The target is a response regulator receiver domain-containing protein from Amycolatopsis.

Target sequence: MRMGGAKVESVTNREDAIEALPRVRPTALVSDIRRGDDPQAGFTDLRYLRERGLYDGPVLFYTGQVTPSRLAQAEELGADGVTTDPGDVLEWLAGVAKRE

Starting nanobody, numbered sequentially along the chain: QVQLVESGGGVVQTGDSLMLSCTVSGHSLGNYVVGWFRQTPRKQREFVAAISFTGSKTIYGNSVKGRFTVSRDNAKNMVYLRMNSLKPEDTAVYFCAVQKFFGGSLDLPENYDYWGQGTQVTVSS

Here is the predicted structure of the unmutated complex.
Amino acid sequence: MRMGGAKVESVTNREDAIEALPRVRPTALVSDIRRGDDPQAGFTDLRYLRERGLYDGPVLFYTGQVTPSRLAQAEELGADGVTTDPGDVLEWLAGVAKRE
Amino acid sequence: QVQLVESGGGVVQTGDSLMLSCTVSGHSLGNYVVGWFRQTPRKQREFVAAISFTGSKTIYGNSVKGRFTVSRDNAKNMVYLRMNSLKPEDTAVYFCAVQKFFGGSLDLPENYDYWGQGTQVTVSS
């Protein structure tokens, strides 16, 4: 999971994300979906953050595979999309920066 | 590269229905937010409708709300605009467009990254 604005902060689990969010106050979040043995970690973590008001901003899922199920879950959580292409991540981050 | 082709335009009479199609293909990113816009003889581009990438959310321009329905078939990357109760003021070139990522207002043409060539709809009185 990567948090951004002008600078990038990376975290590897939910607990570290929760600690970093009030310090970093990111304008964009790039998240995995599968993490270790948990094939739904990115979705589960974003749901947790959304439900508790810990992060309400834009999210892009960056993952190895796009499927109809992953698109449906990303949309339910209010994410901007799901991609396998690191070029899309960079393009998206540039676009988010211009939304202000 | 995303490619958009509109079809289904034509000449119809007031009160008729018409269905437009937009075929969406391109590099796999998942499915896109799709918007329909129209350009009238008065040269203003007007927002018509938009649909989220799964189809669970739709939004309509005030002038078409209740008469037009947007839908999609994600297996085919196709989007449809069913236009009911057509009026002469619906006469326009209709464009489909996509946002590669949903990250802005659905009704602003500057937020759309790729555009089709347009299809003419003419409504006779």

All structures here are computed, and every statement about binding is a prediction drawn from a modeled interface, not a measurement.

## Proline at 53

What happens when the binder's phenylalanine 53, in CDR2, is changed to proline?

Predicted binding is essentially unchanged. The starting design, which serves as the first reference, cannot be placed reliably on the target, so there are no dependable contacts to compare. In the variant, Pro53 only grazes the target's Glu75. The reference stays.

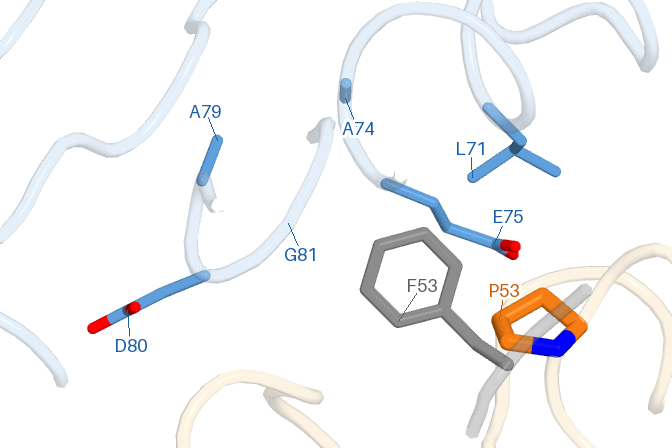
Phenylalanine 53 to proline near target Leu71, Glu75 and Asp80, with the old side chain gray, the new one orange and target residues blue. In every panel, a dashed line is a polar contact in that particular model; the text follows the consensus of the predictions, so the two can differ.

## Tyrosine at 30

What does swapping glycine 30 to tyrosine do in the binder's CDR1?

The variant is expected to bind about as well as the reference. It trades a flexible residue for a large aromatic one, but neither design settles into a trustworthy position on the target. The swap is not kept.

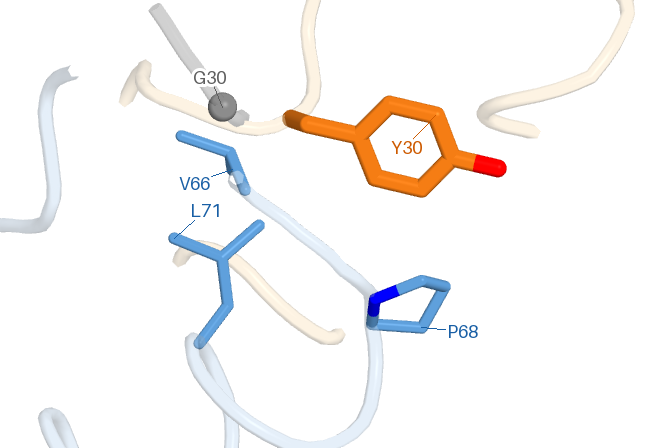
Glycine 30 to tyrosine, with target Val66, Pro68 and Leu71.

## Serine at 101

How does the binder respond to phenylalanine 101 to serine, in CDR3?

This swap is predicted to weaken binding. Placement is uncertain before and after, so no particular lost contact can be blamed. Serine is small and polar, and the result may reflect the removal of a broad hydrophobic surface from the loop.

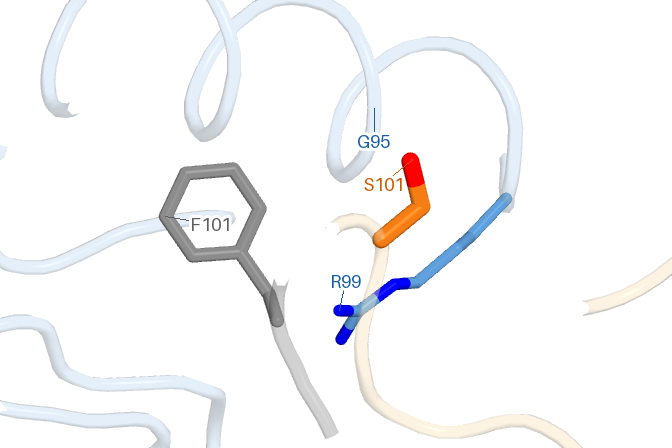
Phenylalanine 101 to serine, with the old binder laid onto the new pose and target Gly95 and Arg99 drawn.

## Asparagines at 29 and 53

What if the binder takes both leucine 29 to asparagine, in CDR1, and phenylalanine 53 to asparagine, in CDR2?

The result is expected to be a weaker binder. Both swaps replace a hydrophobic side chain with a polar amide. The model gives no dependable contacts for either design, and the effects of the swaps cannot be separated. Neither is kept.

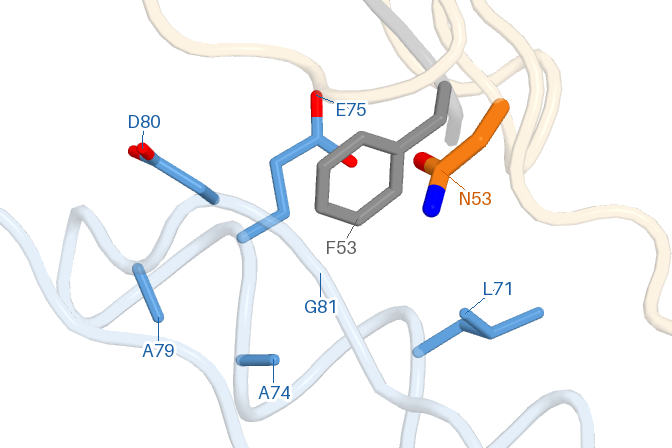
Phenylalanine 53 to asparagine, with target Leu71, Glu75 and Asp80.

## Histidine at 54

Where does threonine 54 to histidine, in CDR2, leave the binder?

Predicted binding stays about level. Histidine can form hydrogen bonds, as threonine can, though from a bulkier ring. With the docking still unresolved, this says little about what the position needs, and Thr54 remains.

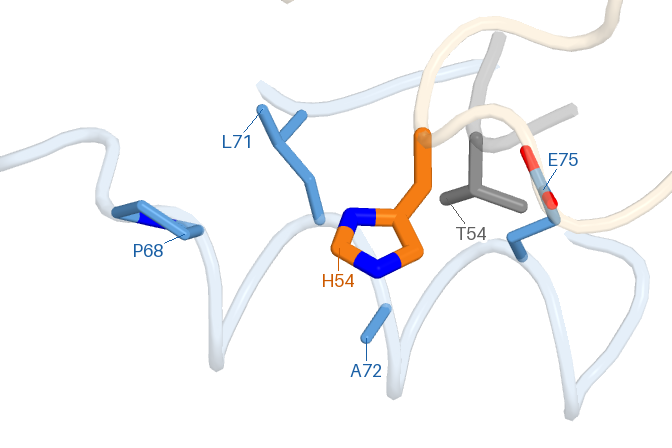
Threonine 54 to histidine, with target Pro68, Leu71, Ala72 and Glu75.

## Lysine at 53

What is the effect of the binder's phenylalanine 53 to lysine?

Predicted binding is weaker. Neither design has a reliable placement, so contacts offer no explanation. Since proline makes little difference here, the cost may come from introducing a charged group more than from losing the aromatic ring.

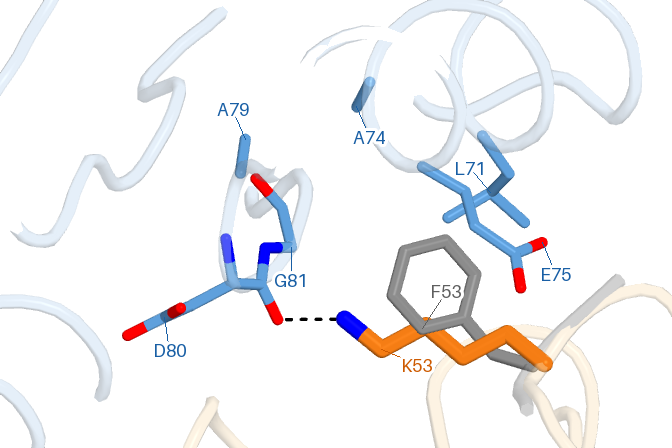
Phenylalanine 53 to lysine, with target Leu71, Glu75 and Asp80.

## Tyrosine at 53

And what about phenylalanine 53 to tyrosine at the same binder position?

The swap is predicted to leave binding much as it is. Tyrosine keeps the ring and adds a hydroxyl, a modest change that does not settle how the binder sits. The starting design is still the reference.

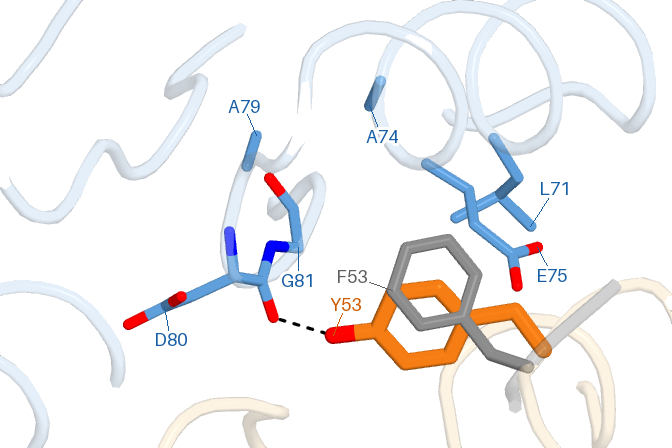
Phenylalanine 53 to tyrosine, with target Leu71, Glu75 and Asp80.

## Phenylalanine at 104

What follows from glycine 104 to phenylalanine in the binder's CDR3?

This swap is predicted to strengthen binding greatly. Where the reference has no dependable placement, the variant docks with Phe104 against the target's Trp92 and Gly95, both in a helix. Glycine's lack of a side chain leaves room on a helix surface, and the new ring plausibly fills that space while meeting the neighboring tryptophan. The variant becomes the reference.

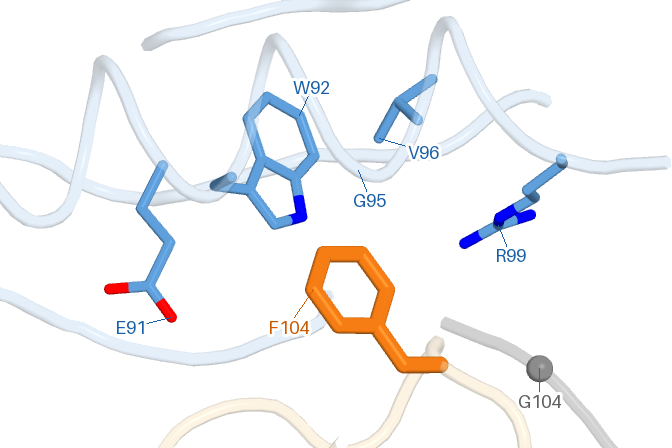
Glycine 104 to phenylalanine, with target Trp92, Gly95, Val96 and Arg99.

## Methionine at 101

With Phe104 in place, how does the binder fare with phenylalanine 101 to methionine?

It is expected to be a much weaker binder. In the reference, Phe101 nestles among the target's Leu60, Asp88, Glu91 and Trp92. With methionine, the model can no longer place the binder reliably. Methionine is hydrophobic too, so the site seems to need the flat, rigid shape of the ring. Phe101 stays.

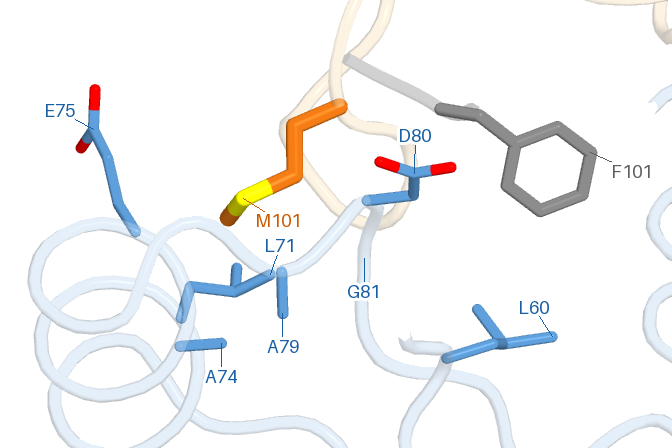
Phenylalanine 101 to methionine, with target Leu60, Leu71, Glu75 and Asp80.

## Tyrosines at 31 and 111

What comes of pairing asparagine 31 to tyrosine, in the binder's CDR1, with asparagine 111 to tyrosine, in its CDR3?

Predicted binding is stronger. Asn31 only brushes the target's Val66 and Leu71, whereas Tyr31 lies against Val66, Thr67 and Pro68, where a loop enters a helix. Asn111 has no lasting contact, whereas Tyr111 rests on the target's Glu91. The binder's Phe104 also reaches target Val96.

In exchange, the target's Glu91 loses its salt bridge with binder Lys100 and its contact with Phe101, and the backbone of binder Gly103 stops hydrogen bonding to target Arg99. The added aromatic surface appears to outweigh these losses, though neither tyrosine can be credited alone. Both are carried into the new reference.

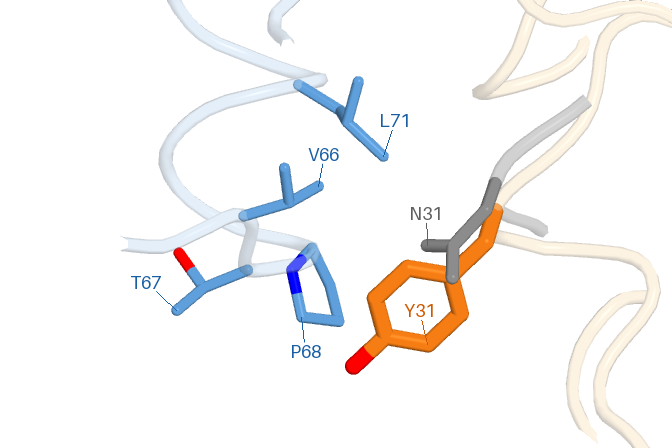
Asparagine 31 to tyrosine, with target Val66, Thr67, Pro68 and Leu71.

## Leucines at 101 and 103

How do phenylalanine 101 to leucine and glycine 103 to leucine play out together in the binder's CDR3?

The pair is predicted to weaken binding sharply. Position 101 gives up the target's Leu60, Asp88 and Trp92 and meets Gly81 instead, while position 103 goes from skimming Asp80 to pressing on Trp92. Binder Lys100 loses its packing against target Asp88, Phe104 leaves Val96, and Lys57 loses its hydrogen bond to the Glu75 backbone. The loss fits a need for phenylalanine at 101, though Leu103 may contribute. The reference holds.

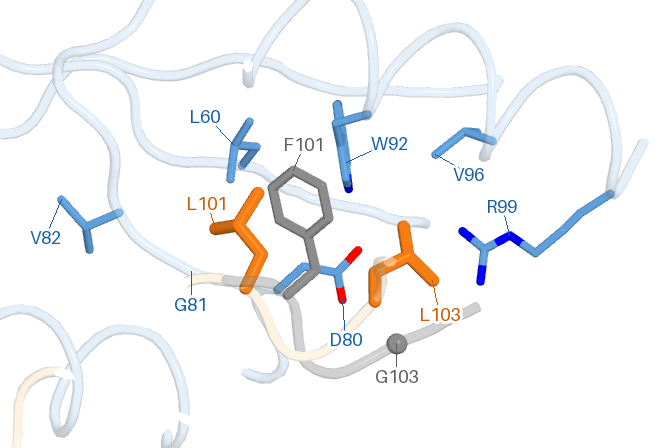
Phenylalanine 101 to leucine and glycine 103 to leucine, with target Leu60, Asp80, Gly81 and Trp92.

## Arginine at 54

What does threonine 54 to arginine do to the binder?

Predicted binding is far weaker. Thr54 touches the target's Ala72 and Glu75, and hydrogen bonds to Glu75 through both backbone and side chain. Arg54 keeps only the Ala72 contact and the backbone bond, forming no salt bridge despite its charge. Binder Ser56 gains a backbone bond to Glu75, but Lys57 loses its bond to that residue's backbone. In this docked arrangement, a short hydroxyl side chain seems to fit where a long one cannot, so Thr54 stays.

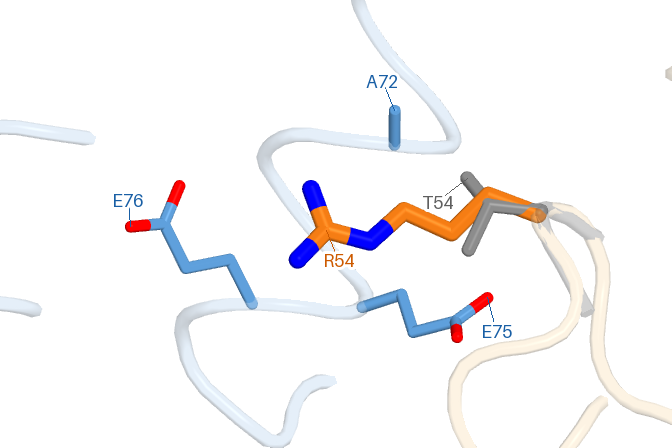
Threonine 54 to arginine, with target Ala72, Glu75 and Glu76.

## Tyrosine at 55, glutamate at 111

What happens with glycine 55 to tyrosine, in the binder's CDR2, alongside tyrosine 111 to glutamate, in CDR3?

This variant is expected to be a much weaker binder. Gly55's light touch on target Glu75 and Tyr111's contact with Glu91 both vanish, and neither replacement engages steadily. The binder shifts: Phe53 trades target Gly81 for Pro68, Phe104 leaves Gly95, and Lys57 loses its bond to the Glu75 backbone. A restored salt bridge from Lys100 to target Glu91 and a Phe101 contact with Asp80 do not compensate.

Glu111 may be repelled by the target's Glu91, or Tyr55 may distort CDR2, and this variant cannot tell these apart. Both are dropped.

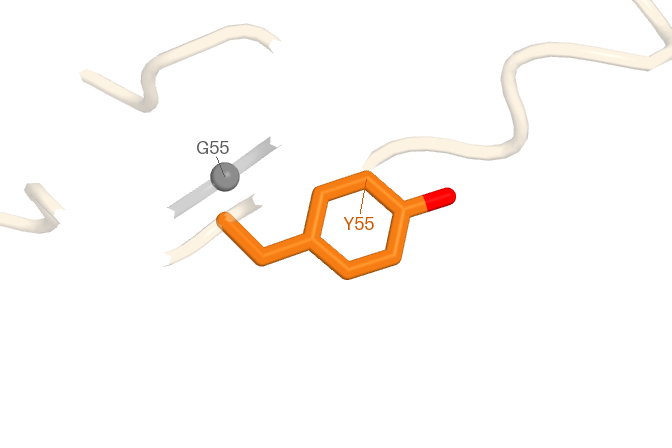
Glycine 55 to tyrosine, with no target residue close enough to be drawn.

## Proline at 54, glycine at 102

What if the binder combines threonine 54 to proline, in CDR2, with phenylalanine 102 to glycine, in CDR3?

Predicted binding is much weaker, and the docking becomes uncertain. Proline has neither the hydroxyl nor the backbone NH that threonine can offer the target's Glu75. Phe102 makes a backbone-to-backbone hydrogen bond with target Asp80, which glycine could also make, but its flexibility may loosen the loop. Either swap could be responsible, and neither is kept.

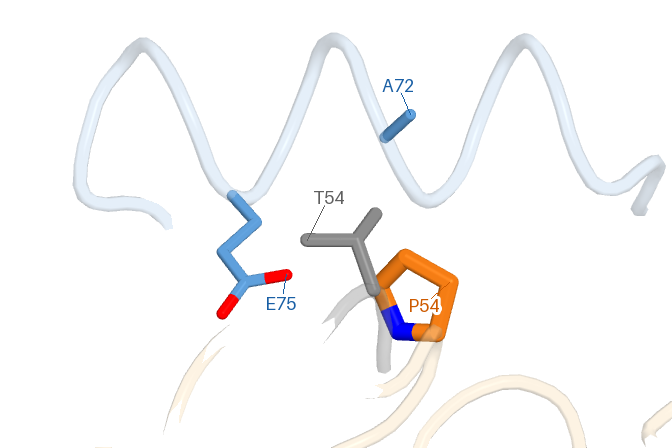
Threonine 54 to proline, with target Ala72 and Glu75.

## Isoleucines at 31 and 54

How does the binder take tyrosine 31 to isoleucine together with threonine 54 to isoleucine?

These swaps are predicted to weaken binding greatly. The binder docks differently: Ile31 has no stable contact in place of Tyr31's hold on the target's Val66 to Pro68, and position 54 moves from Ala72 and Glu75 to Asp88 and Trp92. Isoleucine is branched like threonine but lacks its hydroxyl. Losing that group, the tyrosine ring or both may undo the original arrangement. The reference is unchanged.

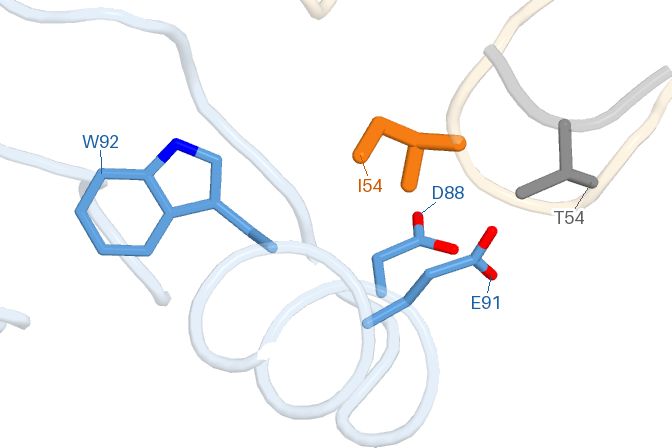
Threonine 54 to isoleucine, with the old binder laid onto the new pose and target Asp88, Glu91 and Trp92 drawn.

## Proline at 31

What does tyrosine 31 to proline do on its own in the binder's CDR1?

The variant is expected to be a far weaker binder. Pro31 does not hold the target's Val66, Thr67 and Pro68, and the binder shifts. Its Phe53 leaves target Gly81, Phe104 leaves Val96, and Lys57 loses its bond to the Glu75 backbone, while Lys100 pairs with Glu91 and Phe102 leans on Asp80. This suggests that Tyr31 steadies the wider interface, although proline may also bend the loop. Tyr31 stays.

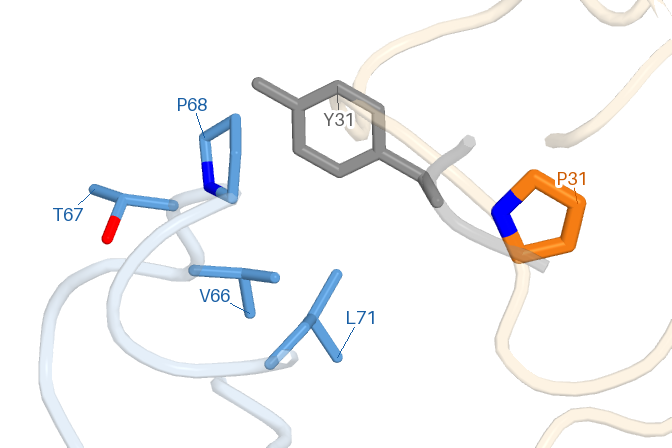
Tyrosine 31 to proline, with target Val66, Thr67, Pro68 and Leu71.

## Isoleucine at 54, leucine at 104

What results from the binder's threonine 54 to isoleucine plus phenylalanine 104 to leucine?

Predicted binding is far weaker, with no trustworthy placement left. In the reference, Thr54 hydrogen bonds to the target's Glu75, while Phe104 covers Trp92, Gly95, Val96 and Arg99 and bonds to Arg99 through its backbone. Leucine may cover that helix less well, but Ile54 also removes a hydroxyl, so the cause is not isolated. Both swaps are discarded.

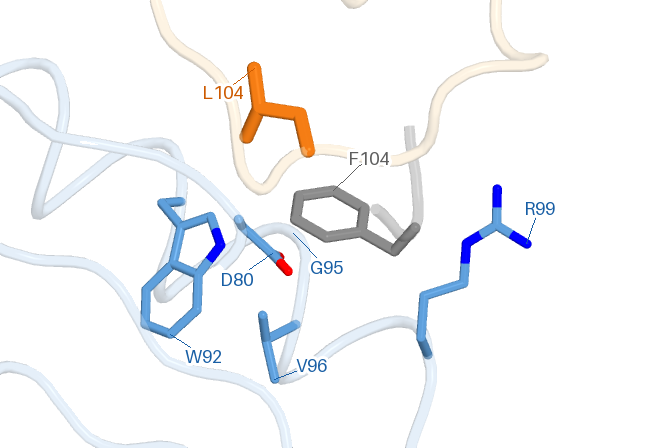
Phenylalanine 104 to leucine, with the variant laid onto the earlier design's pose and target Trp92, Gly95, Val96 and Arg99 drawn.

## Glutamate at 53

How does phenylalanine 53 to glutamate affect the binder?

It is predicted to weaken binding severely. Phe53 sits against the target's Leu71 and Gly81, with its backbone hydrogen bonded to Glu75, whereas the variant cannot be docked reliably. Glutamate would put a negative charge on a nonpolar patch near the target's acidic Glu75 and Asp80. Since lysine is also unfavorable in the starting design, charge of either sign seems a poor fit. Phe53 stays.

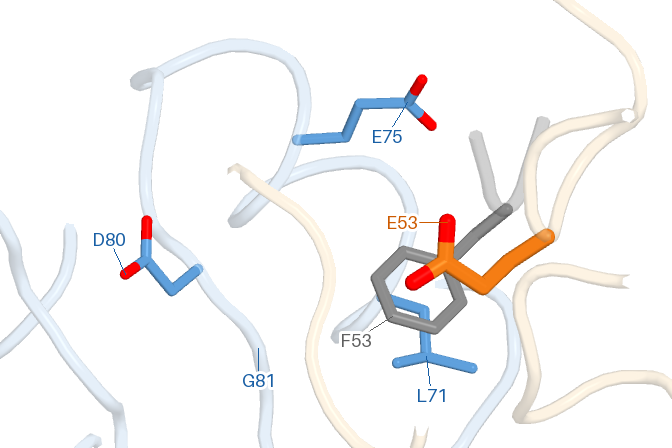
Phenylalanine 53 to glutamate, with target Leu71, Glu75, Asp80 and Gly81.

## What this target wants

The best design overall carries glycine 104 to phenylalanine, asparagine 31 to tyrosine and asparagine 111 to tyrosine. Its interface is modeled with confidence, and its predicted binding is far stronger than the starting design's.

Final sequence: QVQLVESGGGVVQTGDSLMLSCTVSGHSLGYYVVGWFRQTPRKQREFVAAISFTGSKTIYGNSVKGRFTVSRDNAKNMVYLRMNSLKPEDTAVYFCAVQKFFGFSLDLPEYYDYWGQGTQVTVSS

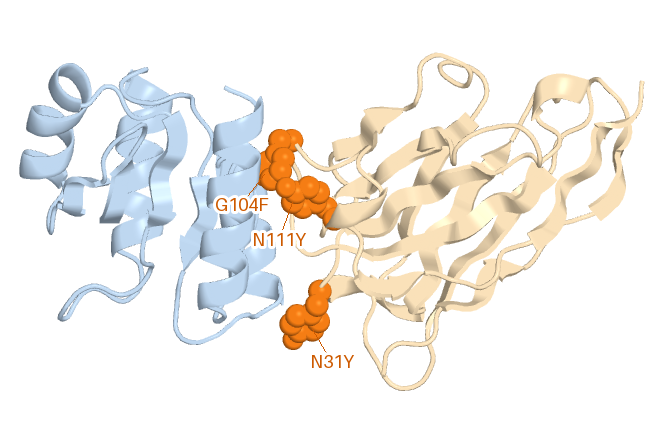
The final complex, with the target pale blue, the binder pale orange and the side chains that differ from the start as orange spheres.

The predictions favor aromatic rings spread across the target's surface. The clearest cases are binder Phe104, on the helix face from Trp92 to Arg99, and Phe101, against Leu60, Asp88 and Trp92. Tyr31 covers the target's Val66 to Pro68, and Phe53 meets Leu71 and Gly81. Tyr111 adds contact with target Glu91, though its separate value is untested.

They also favor short polar side chains around the target's Glu75, which takes hydrogen bonds from binder Ser52, Thr54 and Ser56, while Lys57 bonds to its backbone. The binder's Lys100 forms a salt bridge with target Asp88, and Phe102 pairs backbone to backbone with Asp80.

The swaps to avoid, by these predictions, are charge at binder position 53, arginine at 54, proline at 31 and nonaromatic replacements at 101, even hydrophobic ones. On this target, the modeled interface appears to depend on shape and well-placed hydrogen bonds more than on hydrophobicity or opposite charge alone.